The target is a HigA-family antidote protein from Cryosericum, the antitoxin half of a toxin-antitoxin pair. The binder is a nanobody, a single antibody domain that makes contact mainly through three loops, CDR1, CDR2 and CDR3. The site is chemically mixed: helices present acidic side chains right beside greasy and aromatic ones, and nearby loops add small polar groups. A binder has to satisfy the charges without burying them against grease, and cover the grease without crowding the rest. Both the structures and the binding outcomes described here were computed from modelled interfaces; nothing was measured.

Target sequence: MNTLHEPTPGEILKSEFLDAYGITAYRLARDAKLPPTRVSEIIHGKRSISLDTARRLSRYFGTTVSFWMNLQVQYDLLTTDPKVKREIARITPVTSVAPTKRDRPAGSTGFPILGLP

Starting nanobody: QVQLVESGGGPVEAGGSLRLSCAASGRTFHVLTMAWFRQAPGKEREFLSVLKVYSGKTSIADSVKGRFTMSRDPAKITVYLQMNGLKPEDTAVYYCAATSRPSSSFPRRPSDYDDWGQGTQVTVSS

Co-folded model of the target and the binder:
Amino acid sequence: MNTLHEPTPGEILKSEFLDAYGITAYRLARDAKLPPTRVSEIIHGKRSISLDTARRLSRYFGTTVSFWMNLQVQYDLLTTDPKVKREIARITPVTSVAPTKRDRPAGSTGFPILGLP
Amino acid sequence: QVQLVESGGGPVEAGGSLRLSCAASGRTFHVLTMAWFRQAPGKEREFLSVLKVYSGKTSIADSVKGRFTMSRDPAKITVYLQMNGLKPEDTAVYYCAATSRPSSSFPRRPSDYDDWGQGTQVTVSS
Repeated sequence: MNTLHEPTPGEILKSEFLDAYGITAYRLARDAKLPPTRVSEIIHGKRSISLDTARRLSRYFGTTVSFWMNLQVQYDLLTTDPKVKREIARITPVTSVAPTKRDRPAGSTGFPILGLP
Repeated sequence: QVQLVESGGGPVEAGGSLRLSCAASGRTFHVLTMAWFRQAPGKEREFLSVLKVYSGKTSIADSVKGRFTMSRDPAKITVYLQMNGLKPEDTAVYYCAATSRPSSSFPRRPSDYDDWGQGTQVTVSS
């Protein structure tokens, strides 16, 4: 996966919303009741979009909350440090480990290895 | 990676109209800009129109201004090219293109676009 030049959520906010509507970062901060420093940090790629920010942006721009949260999640997925990816790849999936079925007579009530919904 | 599928091409008489559609699928979440190009036999790919997906704002090439209009379905990543007053010179393969690169402007060069459809043939008879 090539992570170079992946736009941050803040770049998308700037180019596709602020610039498209002719709205400054200052006006966004004022109208959406966001701290100006938070807006600046998001636009410059220094801060993630939090749920609080996503709720305010969704109200202001008429999007869903999940639109903004998904922008952030997709960015994070696509820009994961290759070292972290390699470390995670060394984790053995539970379904690939030697059988964990408890050796018990058929029909017994064993604990499930995965618990719950 | 985004898959683009054009439809709506075909034969049409001069003076007629066609509406092309381009549906995007796959990783469409990041598609920011979509455009229409065309390529006539023996010619280079020609820019026709561009649309900013989230704002709906468009720009159109002077050569087709007044005859062609680009629009979108606001509920999905689908764009349209309405072509009116068609002429034999409009005969070409029409391509849909998309990019995830942010820009405050309207990208107009083929190199500005990351993903391309396979094209739909428009043939205008006199």

Residues are numbered sequentially along each chain as shown. In the starting model, the nanobody's CDR1 placed Phe29 against the target's Asn70, Leu71 and Gln74, His30 against Gln74, and Leu32 against Ile12 and Glu16. In CDR2, Lys52 formed a salt bridge with the target's Glu16, Tyr54 lay against Phe17 and Phe67, and Lys57 rested on Ala20. In CDR3, Pro102 met the target's Pro7, while Ser104 hydrogen-bonded to Asp19.

Step 1 placed isoleucine in place of Leu32 in CDR1 and aspartate in place of Ser104 in CDR3. The predicted effect was negative, so the starting design remained the best design so far. Leu32 had touched the target's Ile12 and Glu16; Ile32 kept only Glu16. Asp104 gave up the hydrogen bond to the target's Asp19 and paired with Lys14 instead, but its negative charge now sat close to that same Asp19. Repulsion between the two acids probably contributed. The whole pose also shifted, with Arg27 gaining a salt bridge to the target's Glu6 while Pro102 lost Pro7, so the two substitutions cannot be judged separately.

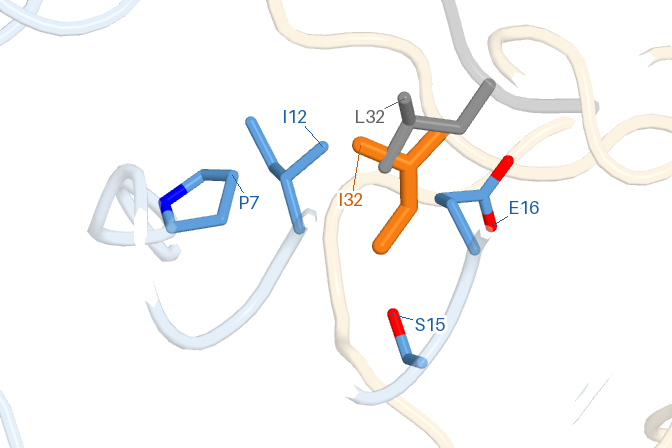
Isoleucine in place of Leu32, with the old side chain gray, the new one orange, and the target's Pro7, Ile12, Ser15 and Glu16 blue. Each close-up shows one of several predicted models, with close polar atoms joined by dashes; the text goes by what most predictions agree on, which may be fewer bonds.

Step 2 changed two CDR2 residues, with histidine in place of Lys52 and phenylalanine in place of Tyr54. Predicted affinity fell sharply, and the pair was not kept. Lys52 had supplied the salt bridge to the target's Glu16, and Tyr54 had covered Phe17 and Phe67. The model could not place either new side chain reliably. Histidine is mostly uncharged near neutral pH, so a weaker hold on Glu16 is a plausible part of the loss.

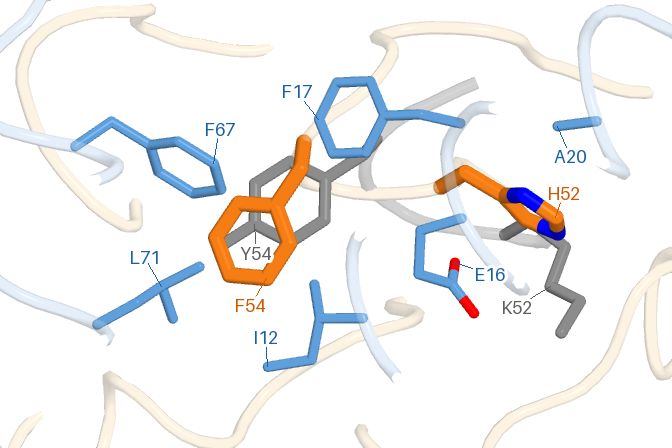
Phenylalanine in place of Tyr54 and histidine in place of Lys52, near the target's Ile12, Glu16, Phe17, Ala20, Phe67 and Leu71.

Step 3 turned to CDR3, with methionine in place of Ser100 and glycine in place of Ser103. This was a poorer predicted binder than the best design so far, which stood unchanged. Both serines had been marginal players, Ser100 grazing the target's Pro7 and Ser103 grazing Ser15 and Glu16. Neither replacement settled into a trustworthy position, and such slight contacts do not explain the drop.

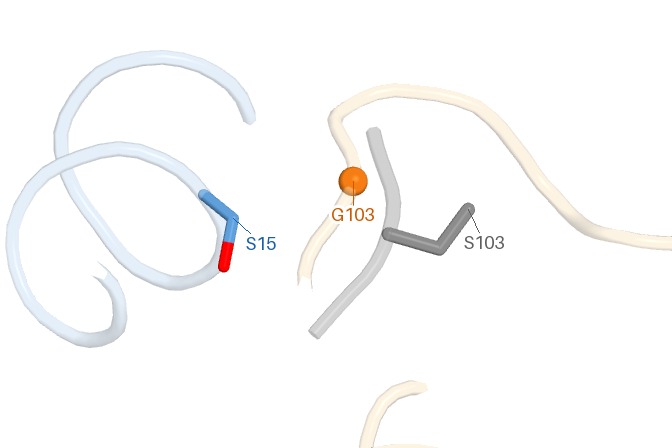
Glycine in place of Ser103, beside the target's Ser15.

Step 4 combined arginine in place of Lys52, glycine in place of Ser55, also in CDR2, and glycine in place of Ser104. By the model, the triple variant was far less likely to bind, and it was set aside. Arginine keeps the positive charge that Lys52 offered the target's Glu16, so on paper that was the mildest of the three. Ser55 had only brushed Glu16 and Ala20. Ser104 had hydrogen-bonded to Asp19, and glycine has no side chain with which to do so, which may account for some of the loss. The modelled positions of all three new residues were uncertain.

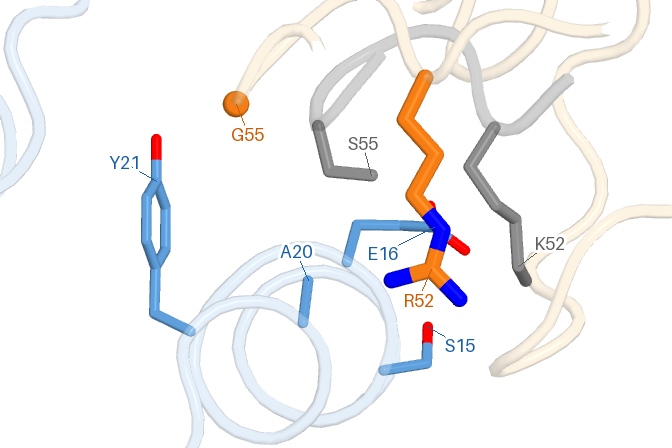
Arginine in place of Lys52 and glycine in place of Ser55, near the target's Ser15, Glu16, Ala20 and Tyr21.

Step 5 introduced methionine in place of Arg27 in CDR1, phenylalanine in place of Ser55, and valine in place of Pro102. Predicted binding was weaker, and the starting design was retained. Arg27 had made only slight contact with the target's Leu78, and Ser55 had sat lightly by Glu16 and Ala20, whereas Pro102 rested firmly on Pro7. No dependable contacts could be assigned to the replacements. One possibility is that the large ring at position 55 was hard to fit where a small serine had been.

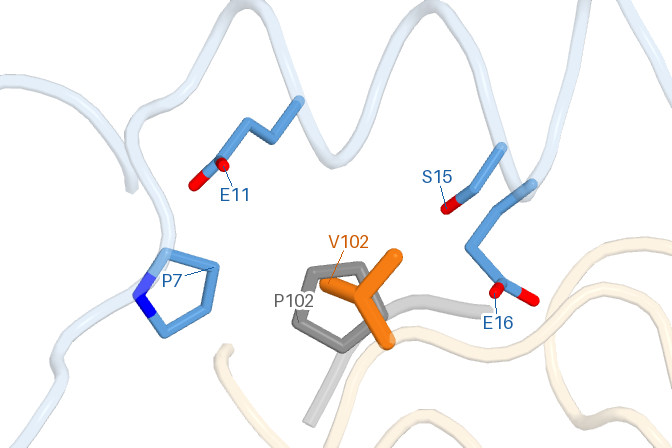
Valine in place of Pro102, near the target's Pro7, Glu11, Ser15 and Glu16.

Step 6 paired glycine in place of Ser55 with leucine in place of Ser104. Predicted affinity dropped by a large margin, and neither substitution was carried forward. Ser104 was the more engaged of the two original residues, through its hydrogen bond to the target's Asp19. Leucine's side chain is purely hydrocarbon and cannot replace that bond, a likely handicap beside an acid, though the new contacts were not modelled with confidence and glycine at 55 may have mattered too.

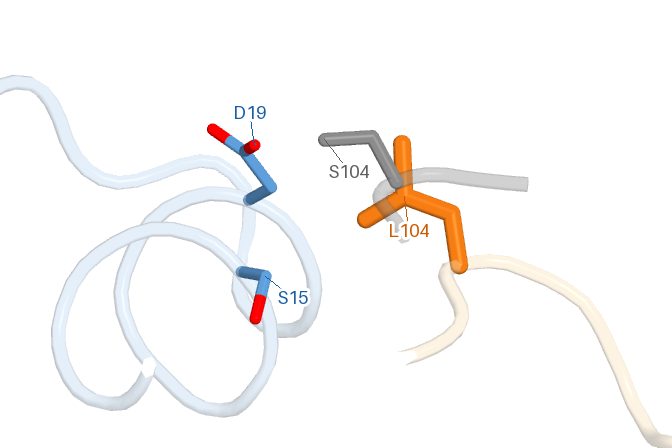
Leucine in place of Ser104, near the target's Ser15 and Asp19.

Step 7 put phenylalanine at three positions at once, in place of Arg27, Tyr54 and Pro102. The result was a much poorer predicted binder, and the best design so far did not change. Tyr54 had lain against the target's Phe17 and Phe67, and phenylalanine differs from it only by lacking the hydroxyl. Pro102 had rested on Pro7, and Arg27 had scarcely met Leu78. With no reliable placement for any of the new rings, the contacts leave the size of the fall unexplained.

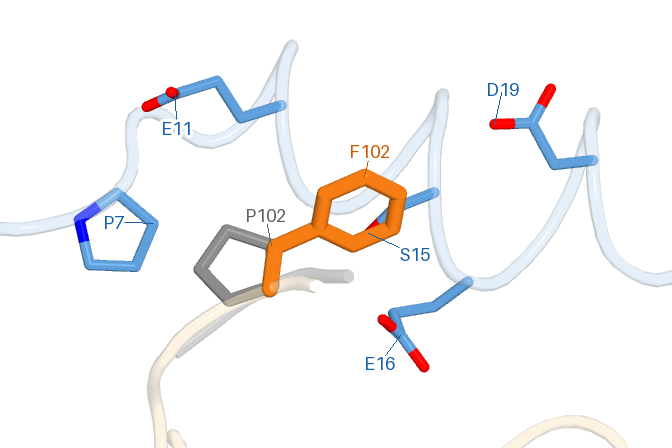
Phenylalanine in place of Pro102, laid onto the earlier design's pose, near the target's Pro7, Glu11, Ser15, Glu16 and Asp19.

Step 8 tested isoleucine in place of Tyr54 together with aspartate in place of Ser103. The predicted effect was negative, and the starting design still led. Tyr54 had covered the target's Phe17 and Phe67, while Ser103 had sat at the edge of Ser15 and Glu16. Both new side chains were poorly defined in the model. An aspartate so near the target's Glu16 would be expected to meet repulsion, which may be part of the answer.

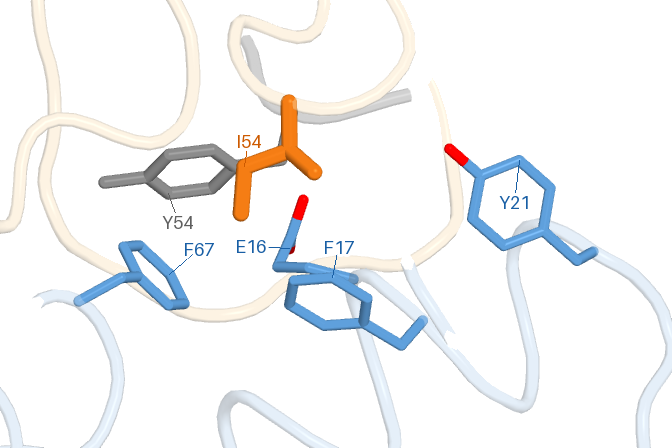
Isoleucine in place of Tyr54, near the target's Glu16, Phe17, Tyr21 and Phe67.

Step 9 kept to the same region, with methionine in place of Phe29, isoleucine in place of Tyr54, and lysine in place of Ser104. Predicted binding was far weaker, so all three were dropped. Phe29 had leaned on the target's Asn70, Leu71 and Gln74, Tyr54 on Phe17 and Phe67, and Ser104 had bonded to Asp19. A lysine facing Asp19 looks attractive by charge alone, yet the model gave it no settled contact there. The contacts do not show which substitution did the damage.

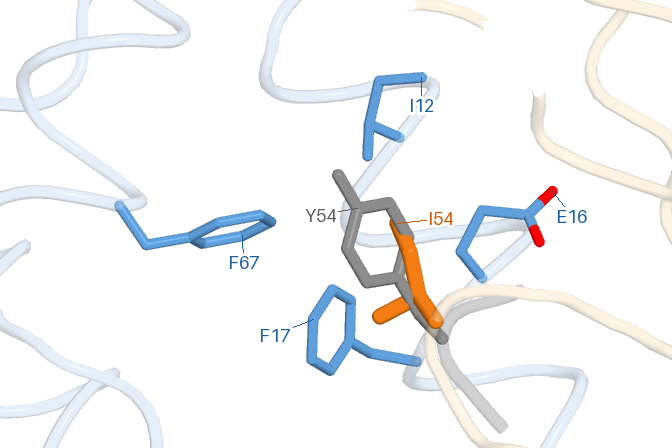
Isoleucine in place of Tyr54, near the target's Ile12, Glu16, Phe17 and Phe67.

Step 10 placed glycine in place of Tyr54 and proline in place of Lys57, both in CDR2. Predicted affinity rose, and this variant became the best design so far. Gly54 retained only light contact with the target's Phe17, Thr63 and Phe67, a real loss of aromatic cover. Pro57, however, touched Tyr21 as well as Ala20. Nearby, Ser55 now used its side chain to hydrogen-bond to the backbone of Glu16 and also met Phe17, while Lys52 lay more closely along Glu16. Removing the bulky tyrosine may have let its neighbors come closer, but the two substitutions were never separated.

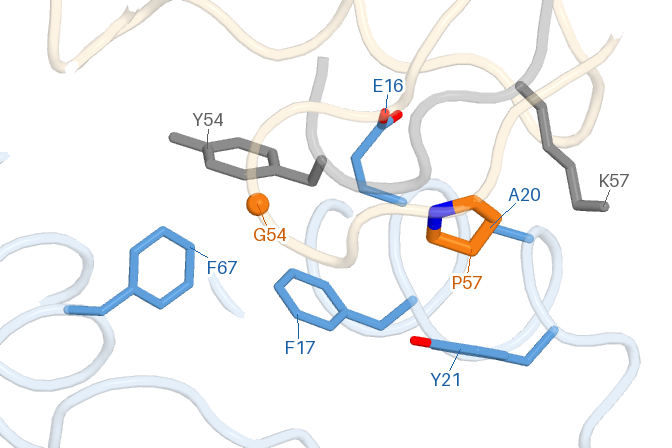
Glycine in place of Tyr54 and proline in place of Lys57, near the target's Glu16, Phe17, Ala20, Tyr21 and Phe67.

Step 11, built on that design, used arginine in place of Leu32 and phenylalanine in place of Arg101 in CDR3. The model rated it much less likely to bind, and the Gly54, Pro57 design was kept. Leu32 had bridged the target's greasy Ile12 and acidic Glu16, while Arg101 had no lasting contact. Arginine might have been drawn to Glu16, but it would also bring a charge up against Ile12, a probable cost. Neither new residue had a well-defined position.

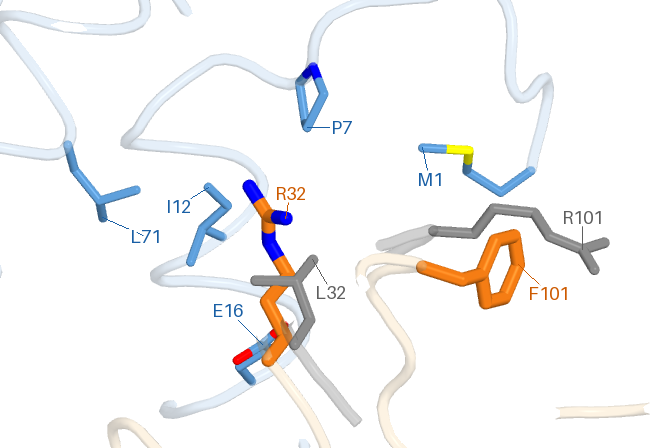
Arginine in place of Leu32 and phenylalanine in place of Arg101, near the target's Met1, Pro7, Ile12, Glu16 and Leu71.

Step 12 brought in arginine in place of Thr28 in CDR1, tyrosine in place of Ser55, and phenylalanine in place of Pro102. This was a far poorer predicted binder, and nothing was carried forward. Thr28 had no steady partner, and Pro102 rested on the target's Pro7. Ser55 had become busy: its side chain bonded to the backbone of Glu16, its own backbone bonded to Tyr21, and it lay against Phe17 and Tyr21. Tyrosine is much larger than serine and may have disturbed that compact arrangement, although its modelled placement was unclear.

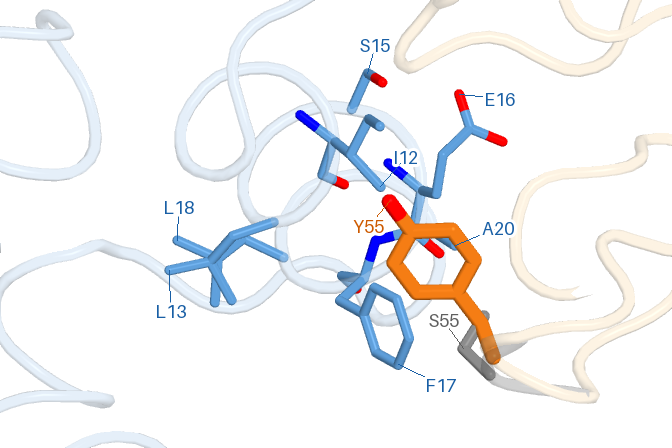
Tyrosine in place of Ser55, laid onto the earlier design's pose, near the target's Ile12, Leu13, Ser15, Glu16, Phe17, Leu18 and Ala20.

Step 13 again had tyrosine in place of Ser55, now with glycine in place of Thr33 in CDR1 and alanine in place of Pro102. Predicted affinity once more fell steeply, leaving the best design so far in place. Thr33 had made only faint contact with the target's Glu16. The serine's bonds to Glu16 and Tyr21 were again at stake, and the size of tyrosine remains a reasonable suspect. It is not an isolated one, since Pro102, which touched Pro7, was altered in both of these steps.

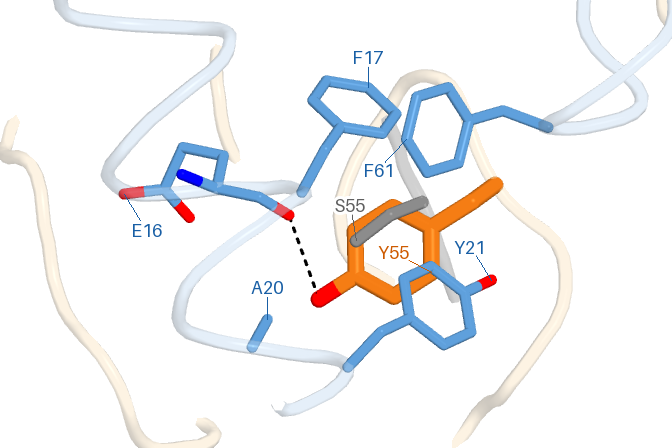
Tyrosine in place of Ser55, near the target's Glu16, Phe17, Ala20, Tyr21 and Phe61.

Step 14 installed asparagine in three places, in place of Phe29, Thr33 and Ser55. It was a better predicted binder, and it became the best design so far, keeping Gly54 and Pro57. Phe29 had by then been resting on the target's Gln74; Asn29 met Asn70 instead. Asn33 formed a hydrogen bond to Glu16, where threonine had made little contact. Asn55 exchanged the serine's bonds for one to Tyr21 and one from its side chain to the backbone of Phe61. Leu32 also reached Phe67, and Pro102 reached Ile12. There were losses: Pro57 came away from Ala20 and Tyr21, and Ser104 lost its hydrogen bond to Asp19. The new polar bonds plausibly outweighed these, but the share owed to each asparagine is unknown.

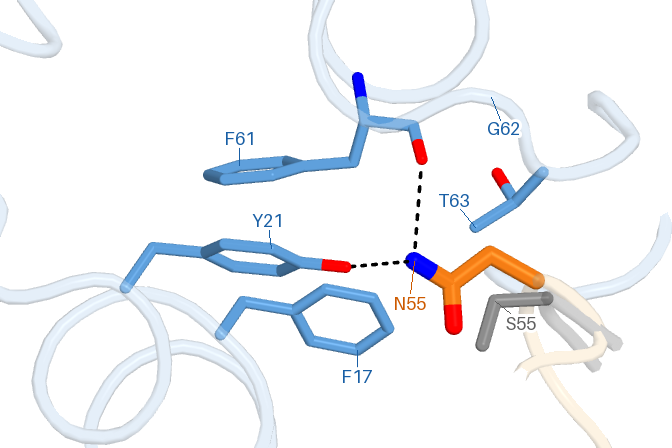
Asparagine in place of Ser55, with the old binder laid onto the new pose, near the target's Phe17, Tyr21, Phe61, Gly62 and Thr63.

Step 15 tried phenylalanine in place of Gly54 and in place of Ser103. Predicted binding was far weaker, and the asparagine-bearing design was retained. Gly54 had lightly touched the target's Gly62, Thr63, Thr64 and Phe67, and Ser103 had used its backbone to hydrogen-bond to Ser15 and Glu16. Neither aromatic ring found a convincing place in the model. Fitting a large ring where glycine had been may have forced a rearrangement, though the change at 103 could equally be responsible.

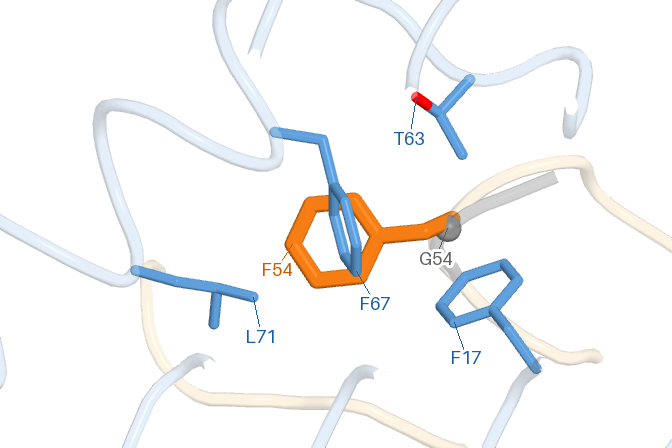
Phenylalanine in place of Gly54, laid onto the earlier design's pose, near the target's Phe17, Thr63, Phe67 and Leu71.

Step 16 combined histidine in place of Arg27, phenylalanine in place of Leu32, and histidine in place of Asn55. The predicted effect was strongly negative, and all three were rejected. Arg27 had lain against the target's Leu78, and Leu32 against Ile12, Glu16 and Phe67. Asn55 had held Tyr21 and the backbone of Phe61. Histidine is polar too, but it is bulkier than asparagine and may not have kept both bonds; its contacts could not be modelled reliably.

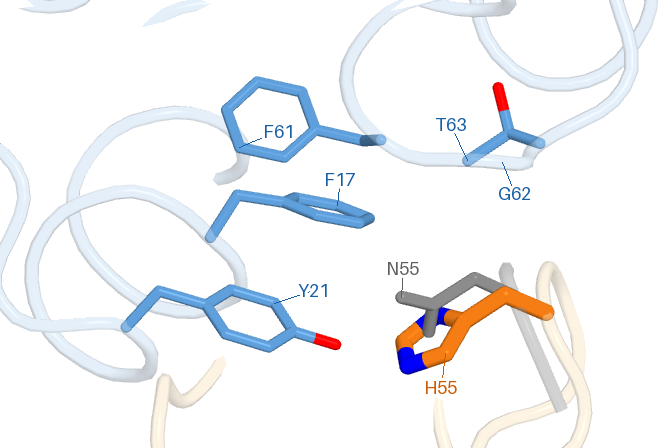
Histidine in place of Asn55, laid onto the earlier design's pose, near the target's Phe17, Tyr21, Phe61, Gly62 and Thr63.

The overall best was therefore the design from step 14, with Asn29, Asn33, Gly54, Asn55 and Pro57. It was predicted to bind far better than the starting nanobody, though its modelled interface carried only moderate confidence.

Final nanobody: QVQLVESGGGPVEAGGSLRLSCAASGRTNHVLNMAWFRQAPGKEREFLSVLKVGNGPTSIADSVKGRFTMSRDPAKITVYLQMNGLKPEDTAVYYCAATSRPSSSFPRRPSDYDDWGQGTQVTVSS

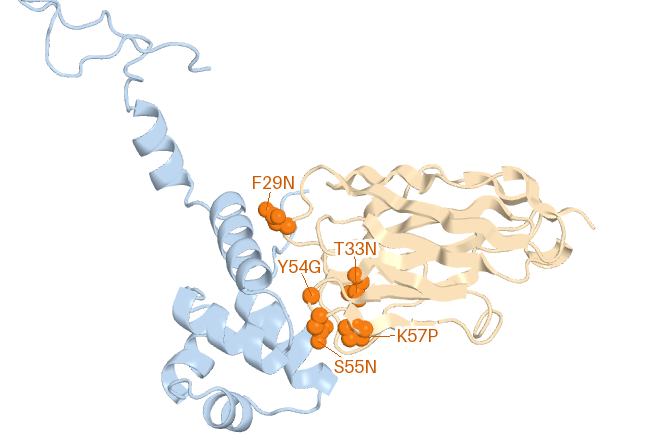
The whole final complex, with the target pale blue, the nanobody pale orange, and the side chains that differ from the start shown as orange spheres.

What the predictions favor is a binder that meets this target's acids with positive or neutral polar groups and its greasy patches with modest, well-fitted side chains. Glu16 is the center of the site. In the final model it is held by Lys52 through a salt bridge, by Asn33 through a hydrogen bond, and by the backbone of Ser103. Both replacements of Lys52, including the like-charged arginine, came in steps that fared far worse, so lysine is the safer choice, though it was never tested alone.

Position 32 favors leucine, which spans Ile12, Glu16 and Phe67; isoleucine, arginine and phenylalanine all appeared in poorer variants. Position 55 favors a small polar side chain. Serine and then asparagine served there, while glycine, phenylalanine, tyrosine and histidine accompanied losses. At position 54, glycine was part of an improvement, and the larger side chains tried instead did not help, so open space seems to suit this spot better than bulk.

In CDR3, the predictions favor leaving Pro102 against Pro7 and Ile12, and Ser104 beside Asp19. Every replacement at either position belonged to a weaker variant, with an added acid near Asp19 or Glu16 the easiest to fault on chemical grounds. Because the substitutions came in groups, these are preferences to test one at a time, not settled rules.